# Reshaping a minibinder against a Spirulina DUF2605 protein

The binder covered a mostly helical surface of a DUF2605 domain-containing protein from an unclassified Spirulina. Leucines, prolines and aromatic rings made this surface largely hydrophobic, with a few charged residues among them.

Target sequence: MRSPEPSELVPALLEPLLDDFLYWFGQSIDRLETAPLAFMDAAEQQQLLQSIQTAVQEVRSAKALLQATGVGVAPETLATWHHWVMQGWHVAQQQRSAESASGDDNIQQQ

Starting binder, 86 residues: SNALLKELKDFIEMIIKYAAFPVNVEVVENGLKPNEEELKKMILEVIKKKWGNLVDEIIEMFDEESKKQLEESLEENVKKLAEELQ

This is the structural model for those sequences.
């Protein structure tokens, strides 16, 4: 077995991470498309949706390039995609908090 | 191979940082309060799920000194992330 080249290791390590980004972006897009969110301005919600949709296309392109050539992704680009994952997650937590505050829980804390 | 070793250390740091996001989601969504040791196990389980034995297999390709450095880097980054998620 010969010593590996970085171009041989990068696809095997990076591709599962790119798939994670696509998974989390999909969750966020589903949430942002389903209904207007009361805690967000409609323009802000649409702008976030468009930003995440753009990120999906970027990740898909990077995955295709990685699979075809072995060319990886710059760390700064990964950090940007992670920022969008965190923004989508933040919206999900705000939605969960808003649903709890609306008081549909029938169980009292003792 | 110093260049390859450095690249792998940088990739290990990067993949742990971003691949462990599901641990944070699980902790928050399930109301868990794991201690540092439990968090380290959860992070390592995510890594195993995503890559199986691949990280270990790659580390085994190097001589014993490089292997030790990579194993220490992996341990250090998992510990650092577990501390951040507490």
């Amino acid at each position: 077995m010969r010593s590996p080249e970085p171009s041989e290791l990068v696809p095997a390590l990076l591709e599962p991470l790119l798939d994670d980004f696509l998974y989390w972006f999909g969750q966020s897009i589903d949430r942002l498309e389903t209904a207007p969110l009361a805690f967000m301005d409609a323009a802000e919600q649409q702008q976030l949706l468009q930003s995440i949709q753009t990120a999906v296309q970027e990740v898909r392109s990077a995955k295709a390039l990685l699979q075809a050539t072995g060319v990886g992704v710059a760390p700064e680009t990964l950090a940007t995609w992670h920022h969008w994952v965190m923004q989508g997650w933040h919206v999900a937590q705000q939605q969960r908090s808003a649903e709890s505050a609306s008081g549909d829980d029938n169980i009292q804390q003792q | 191979s110093n260049a390859l070793l450095k690249e792998l250390k940088d990739f290990i740091e990067m993949i742990i940082k971003y691949a462990a996001f599901p641990v944070n989601v699980e902790v928050v969504e399930n109301g868990l309060k794991p201690n540092e040791e439990e968090l380290k196990k959860m992070i390592l389980e995510v890594i195993k799920k995503k890559w199986g034995n691949l990280v270990d297999e790659i580390i085994e390709m190097f001589d014993e000194e490089s292997k030790k450095q990579l194993e220490e880097s992996l341990e250090e980054n998992v510990k650092k992330l577990a501390e951040e998620l507490q």

The structures were predicted, and every effect on binding was judged from a model's assessment of the interface rather than measured.

The binder's first helix supplied most of the contacts, running from target P6 past L13 and L78 to W89 and R96. Helices 2 and 3 added contacts between target L9 and D20. Each trial applied swaps to the working design, meaning the best binder so far.

## Trial 1: L4F and M14F

Swapping L to F at position 4 and M to F at position 14 was predicted to be very damaging. On helix 1, L4 had rested on target P6 and M14 on target L78. Both swaps added rigid bulk, but the variant could not be placed reliably, so the cause remained open.

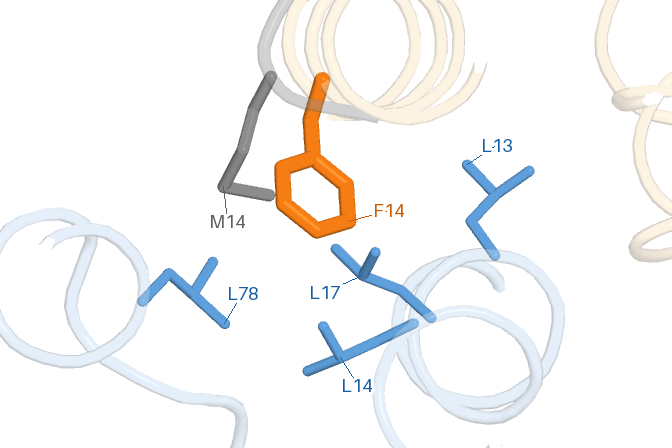
M to F at position 14, overlaid on the earlier pose, with the old side chain gray, the new one orange and target L13, L14, L17 and L78 blue. Only one of the repeated predictions is pictured each time, with dashes for its possible hydrogen bonds; the discussion ignores those that don't recur across predictions.

## Trial 2: E7K and F21L

With E to K at position 7 and F to L at position 21, the design ranked far worse. Position 7 made no consistent target contact with either charge. Binder F21 had spanned target W24, V85, M86 and W89, and leucine lost W24, suggesting that the ring's reach mattered.

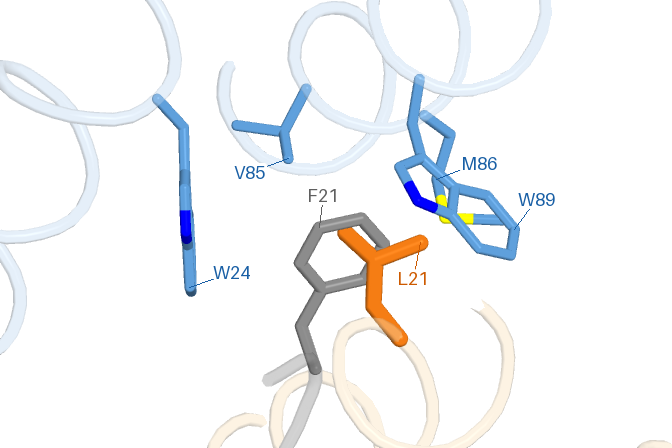
F to L at position 21, beside target W24, V85, M86 and W89.

## Trial 3: L4Q and V25T

L to Q at position 4, with V to T at position 25, was expected to reduce affinity sharply. Glutamine still lay against target P6. Threonine gave up valine's contact with target W89 and only grazed W24, while binder V28 also lost W89. Poorer hydrophobic cover of that indole may have contributed.

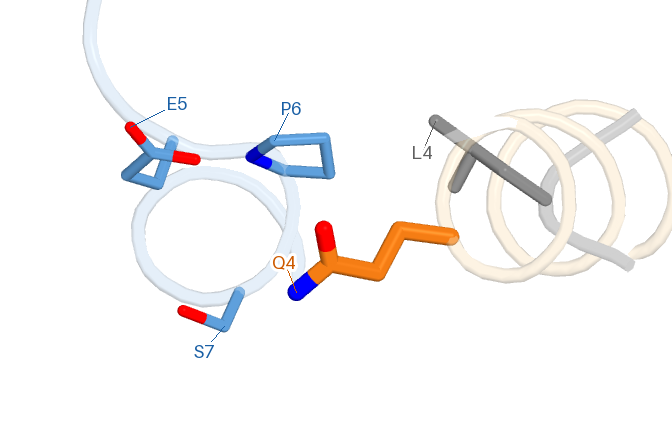
L to Q at position 4 near target E5, P6 and S7, with the old binder overlaid on the new pose.

## Trial 4: W51S and E75D

Changing W to S at position 51 and E to D at position 75 gave a much poorer predicted binder. W51, on helix 2, had covered target L13 and P16 and hydrogen-bonded to the L13 backbone, whereas E75, on helix 4, had no lasting contact. No reliable complex emerged, plausibly because serine was too small to replace the indole.

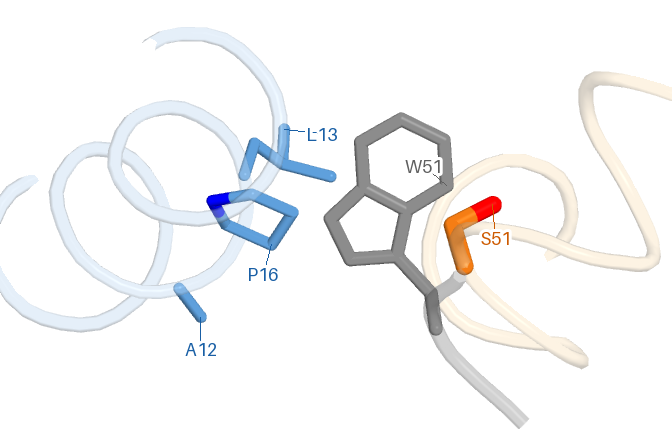
W to S at position 51, beside target A12, L13 and P16.

## Trial 5: F11M and I58K

The variant carrying F to M at position 11 and I to K at position 58 ranked far worse. F11 had touched target V10, and I58, on helix 3, target L9 and L13. A charge facing two leucines could be costly, although the new placement was too uncertain to confirm this.

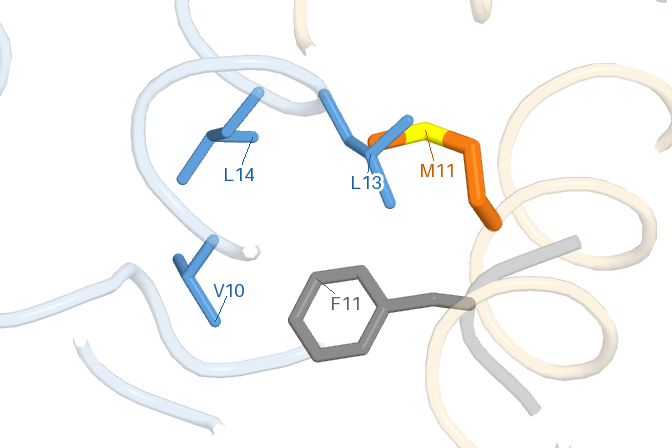
F to M at position 11, overlaid on the earlier pose near target V10, L13 and L14.

## Trial 6: I15Y and K50H

Predicted affinity fell steeply with I to Y at position 15 and K to H at position 50. I15 had sat against target L13, and K50 had formed a salt bridge with target D20. Tyrosine may have crowded the interface, and the shorter, mostly neutral histidine would pair less well with aspartate, but there was no dependable structure to check.

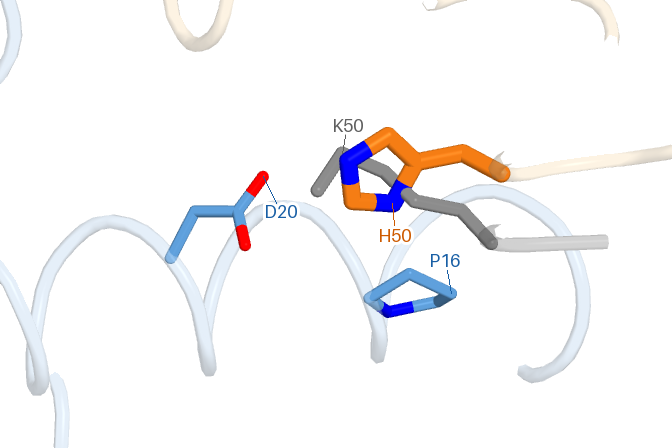
K to H at position 50, beside target P16 and D20.

## Trial 7: V25L and L54F

V to L at position 25 and L to F at position 54 were together predicted to be highly damaging. The original residues had met target W89 and A12, respectively. Both replacements were hydrophobic but larger, so space may have been limiting. Their contacts could not be assigned.

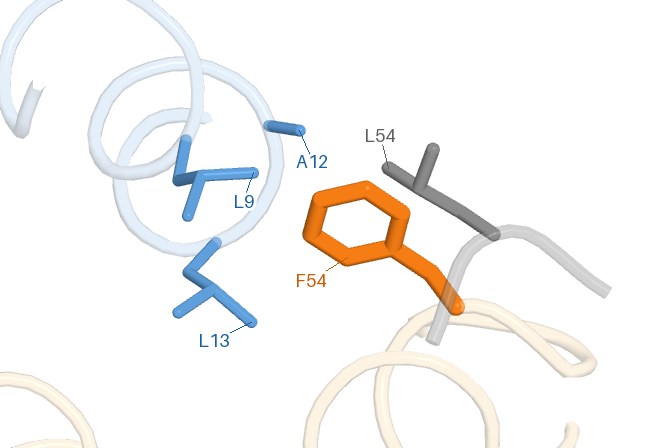
L to F at position 54, beside target L9, A12 and L13.

## Trial 8: F11W and W51S

Combining F to W at position 11 with W to S at position 51 ranked far worse. This enlarged the ring beside target V10 and removed the one over target L13 and P16. As in trial 4, the binding mode became uncertain, which cast suspicion on the shared serine without clearing W11.

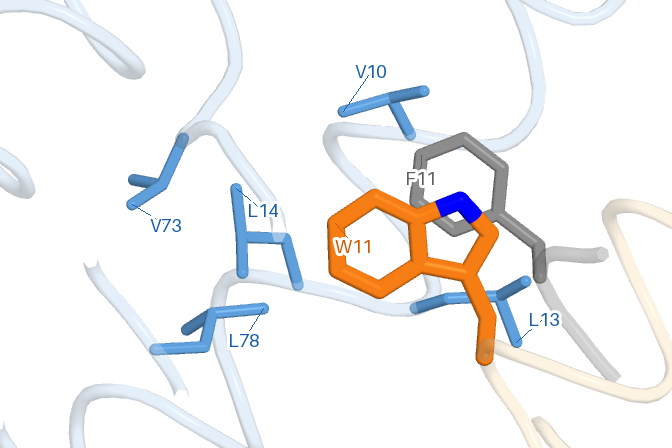
F to W at position 11, among target V10, L13, L14, V73 and L78.

## Trial 9: L4I and L8F

A much poorer predicted binder came from L to I at position 4 and L to F at position 8. These leucines had held the start of helix 1 against target P6 and L9. The variant found no convincing fit, hinting that shape mattered as well as hydrophobicity.

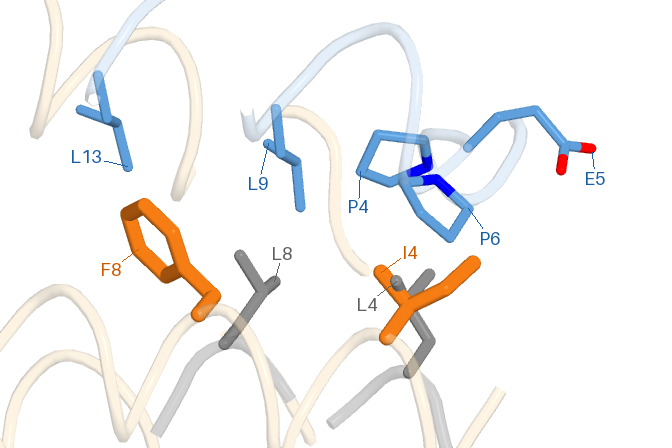
L to I at position 4 and L to F at position 8, near target P6, L9 and L13.

## Trial 10: E7Y and Y18K

Swapping E to Y at position 7 and Y to K at position 18 was expected to reduce affinity greatly. E7 had no stable target partner, but Y18 had contacted target L17, L78 and H82. Trading that broad ring for a charged chain seemed the likelier cause, though the new complex was unresolved.

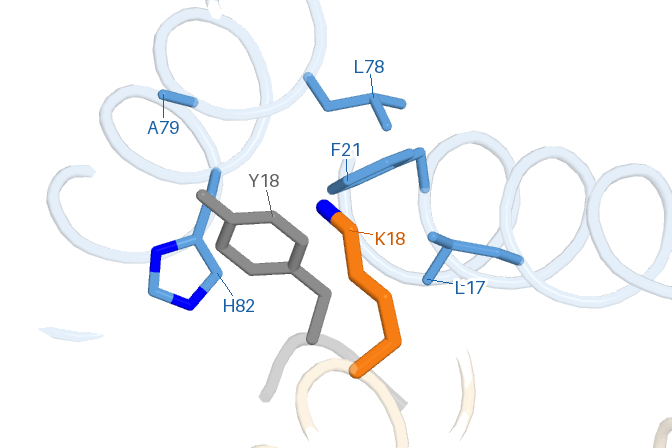
Y to K at position 18, overlaid on the earlier pose near target L17, L78 and H82.

## Trial 11: F21V and E71Q

F to V at position 21, paired with E to Q at position 71, ranked far worse. Valine kept target W24 and V85 but lost M86 and W89, while position 71, on helix 4, had no regular contact in either form. Like leucine, valine apparently could not span this patch.

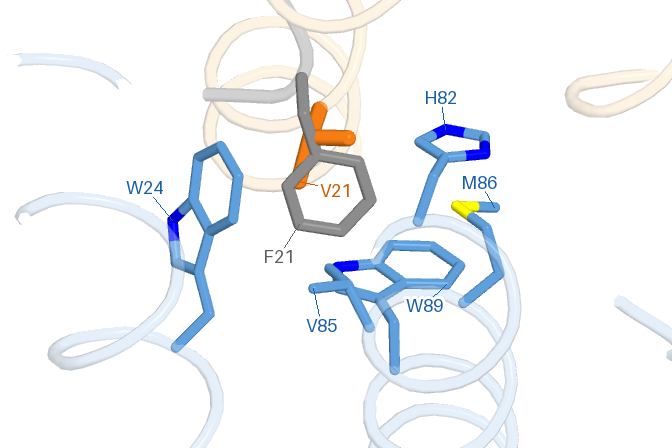
F to V at position 21, beside target W24, V85, M86 and W89.

## Trial 12: L8V and I15L

Changing L to V at position 8 and I to L at position 15 was predicted to be severely damaging. The old side chains had leaned on target L9 and L13, respectively. Shortening one and moving the other's branch may have loosened the fit, but no trustworthy arrangement was obtained.

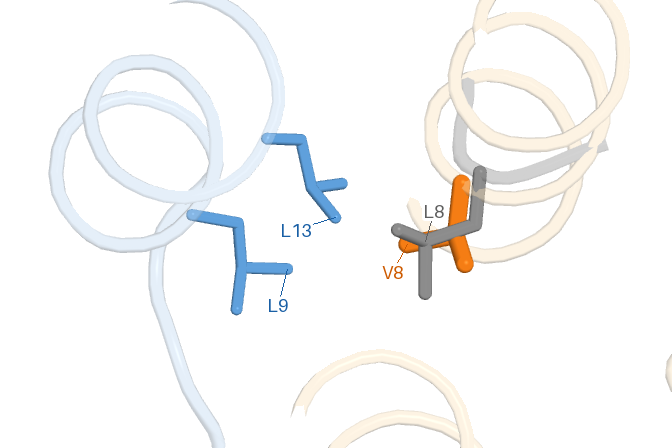
L to V at position 8, overlaid on the earlier pose near target L9 and L13.

## Trial 13: N24L and W51Y

Swapping N to L at position 24 and W to Y at position 51 was expected to enhance affinity greatly. N24 had only brushed target W89, whereas leucine settled against it, offering the indole a nonpolar partner. Y51 preserved the contacts with target L13 and P16, including the backbone hydrogen bond, and binder M14 gained target P75.

Better burial of W89 was a plausible explanation, although neither swap was tested alone. Both entered the working design.

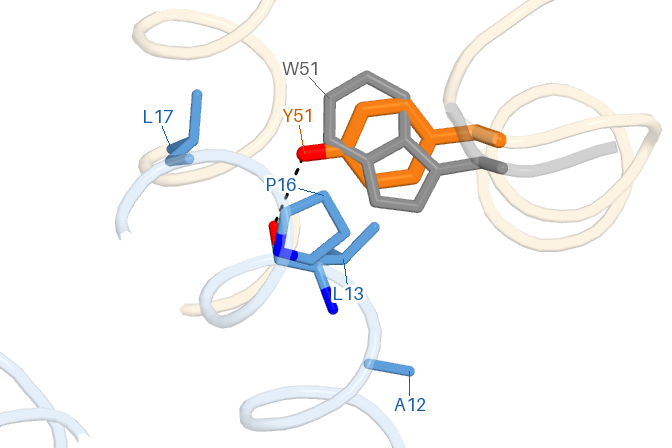
W to Y at position 51, beside target A12, L13, P16 and L17.

## Trial 14: F21Y and E84G

Against the new working design, F to Y at position 21 with E to G at position 84 ranked far worse. Tyrosine added a hydroxyl where phenylalanine had met target W24, V85, M86 and W89. E84 had only skimmed target M86, but glycine could have weakened helix 4. With the binder's position uncertain, either explanation remained possible.

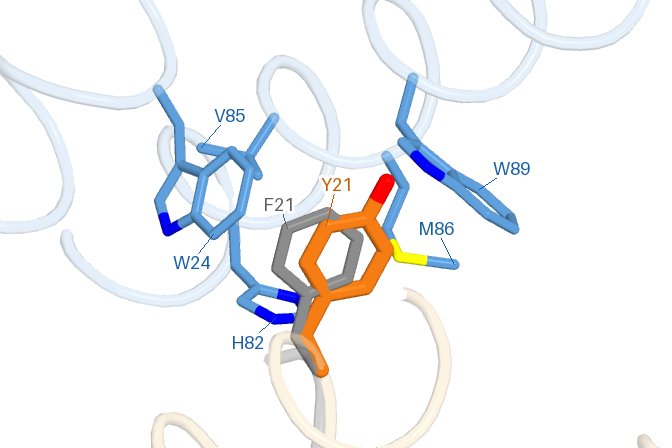
F to Y at position 21, overlaid on the earlier pose near target W24, V85, M86 and W89.

## Trial 15: F11Y and M14F

F to Y at position 11 and M to F at position 14 were together predicted to be advantageous. Y11 retained target V10 and L14, added L78 and hydrogen-bonded to the backbone of V73, in a loop. F14 gave up target P75 but kept L78 and reached target L17, F21 and H82. Binder I12 gained target L13, and binder Y18 exchanged target L78 for D20.

Both swaps were carried forward. F14 had also appeared in the much poorer variant of trial 1, so either F4 caused that loss or F14 depended on its surroundings.

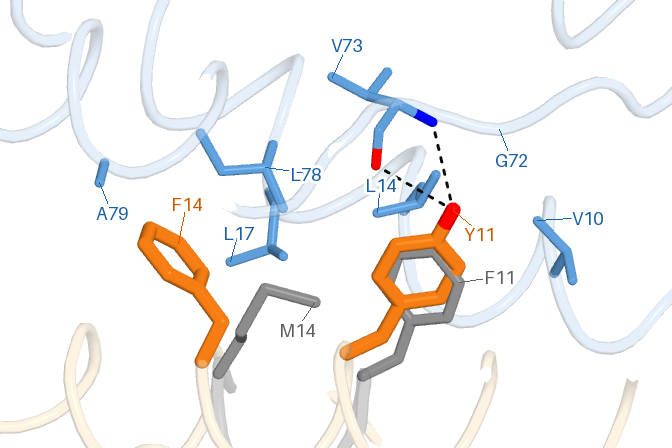
F to Y at position 11 and M to F at position 14, among target V10, L14, L17, V73 and L78.

## Trial 16: Y11H and F21Y

With Y to H at position 11 and F to Y at position 21, the design became a far poorer predicted binder. H11 kept only target L14, losing the hydrogen bond, and Y21 lost target W24 and M86. Binder I12, V25 and V28 also shed contacts. Both variants containing Y21 had fared badly, consistent with a hydroxyl being unwelcome there, though neither isolated it.

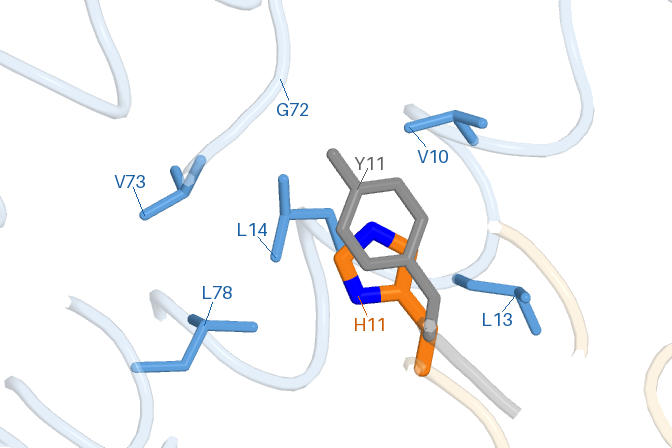
Y to H at position 11, near target V10, L14, V73 and L78.

## Trial 17: Y11F and F14K

Y to F at position 11, with F to K at position 14, was expected to reduce affinity substantially. F11 touched target V10, L13 and L14, but lost L78 and lacked the hydroxyl to bond with V73. K14 met only target P75 and L78, leaving L17, F21 and H82. Binder Y18 also lost target D20, and binder V25 lost target W24. Either swap could have contributed.

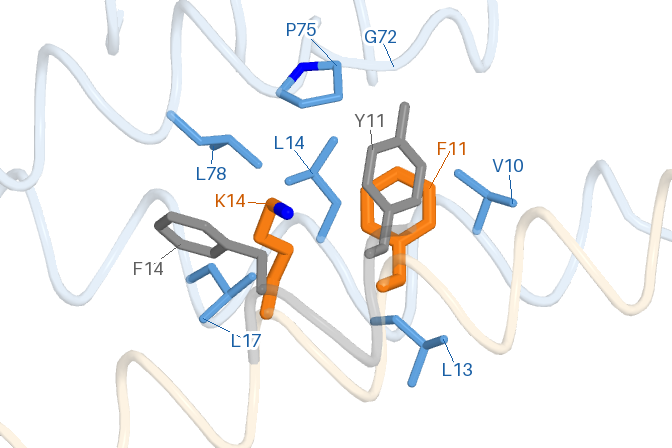
Y to F at position 11 and F to K at position 14, near target V10, L14, L17, P75 and L78.

## Trial 18: L54M and V55E

Swapping L to M at position 54 and V to E at position 55 ranked far worse. L54 had covered target A12 and L13, with V55 at the edge of L13. The binder adopted a different pose, with M54 on target M86 and E55 just reaching H90. A charge beside the leucine-rich patch may have disfavored the original arrangement, and the working design stayed unchanged.

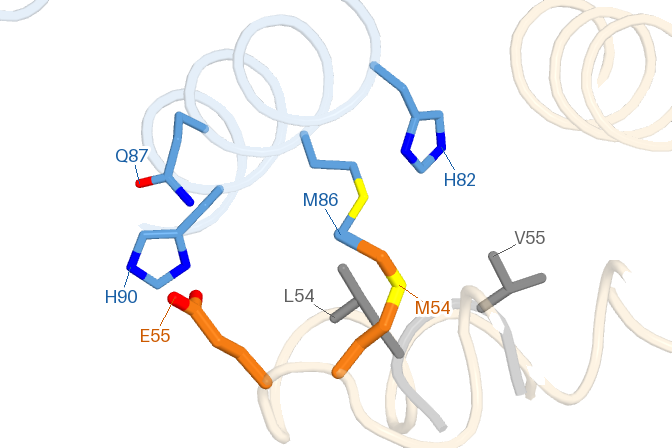
L to M at position 54 and V to E at position 55 near target M86 and H90, with the old binder overlaid on the new pose.

## The final design

The best design came from trial 15 and ranked far better than the start, with a confidently predicted interface. It carried F to Y at position 11, M to F at position 14, N to L at position 24 and W to Y at position 51.

Final sequence: SNALLKELKDYIEFIIKYAAFPVLVEVVENGLKPNEEELKKMILEVIKKKYGNLVDEIIEMFDEESKKQLEESLEENVKKLAEELQ

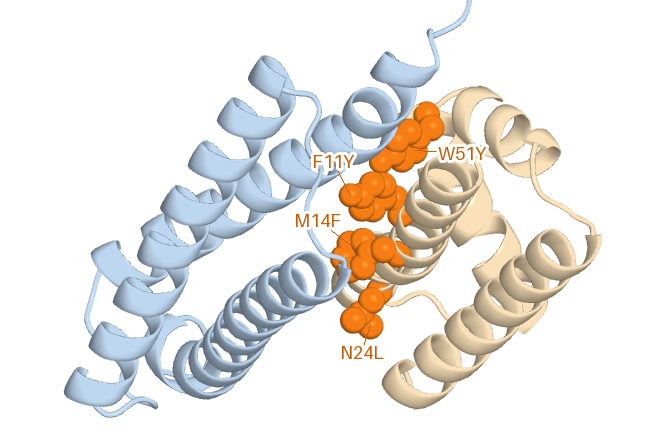
The final complex, with the target pale blue, the binder pale orange and the changed side chains as orange spheres.

## What this target wants from a binder

The predictions favored an aromatic face on helix 1. Binder Y11 combined hydrophobic packing with a hydrogen bond to target V73, F14 and Y18 shared the surface around target L17 and H82, and binder F21 spanned target W24, V85, M86 and W89. Further along, aliphatic L24, V25 and V28 covered target W89.

On the target's leucine-rich stretch around L9 and L13, the preferred design kept aliphatic residues at binder positions 8, 12, 15, 54 and 58, plus a ring able to donate a hydrogen bond at 51. Binder E29 and K50 formed salt bridges with target R96 and D20, respectively.

The predictions disfavored variants that shrank binder F21 or gave it a hydroxyl, put serine at 51, or placed charges at 14, 18, 55 or 58. Even conservative hydrophobic swaps often fared badly. Because all swaps came in pairs, these preferences at individual positions remain inferences.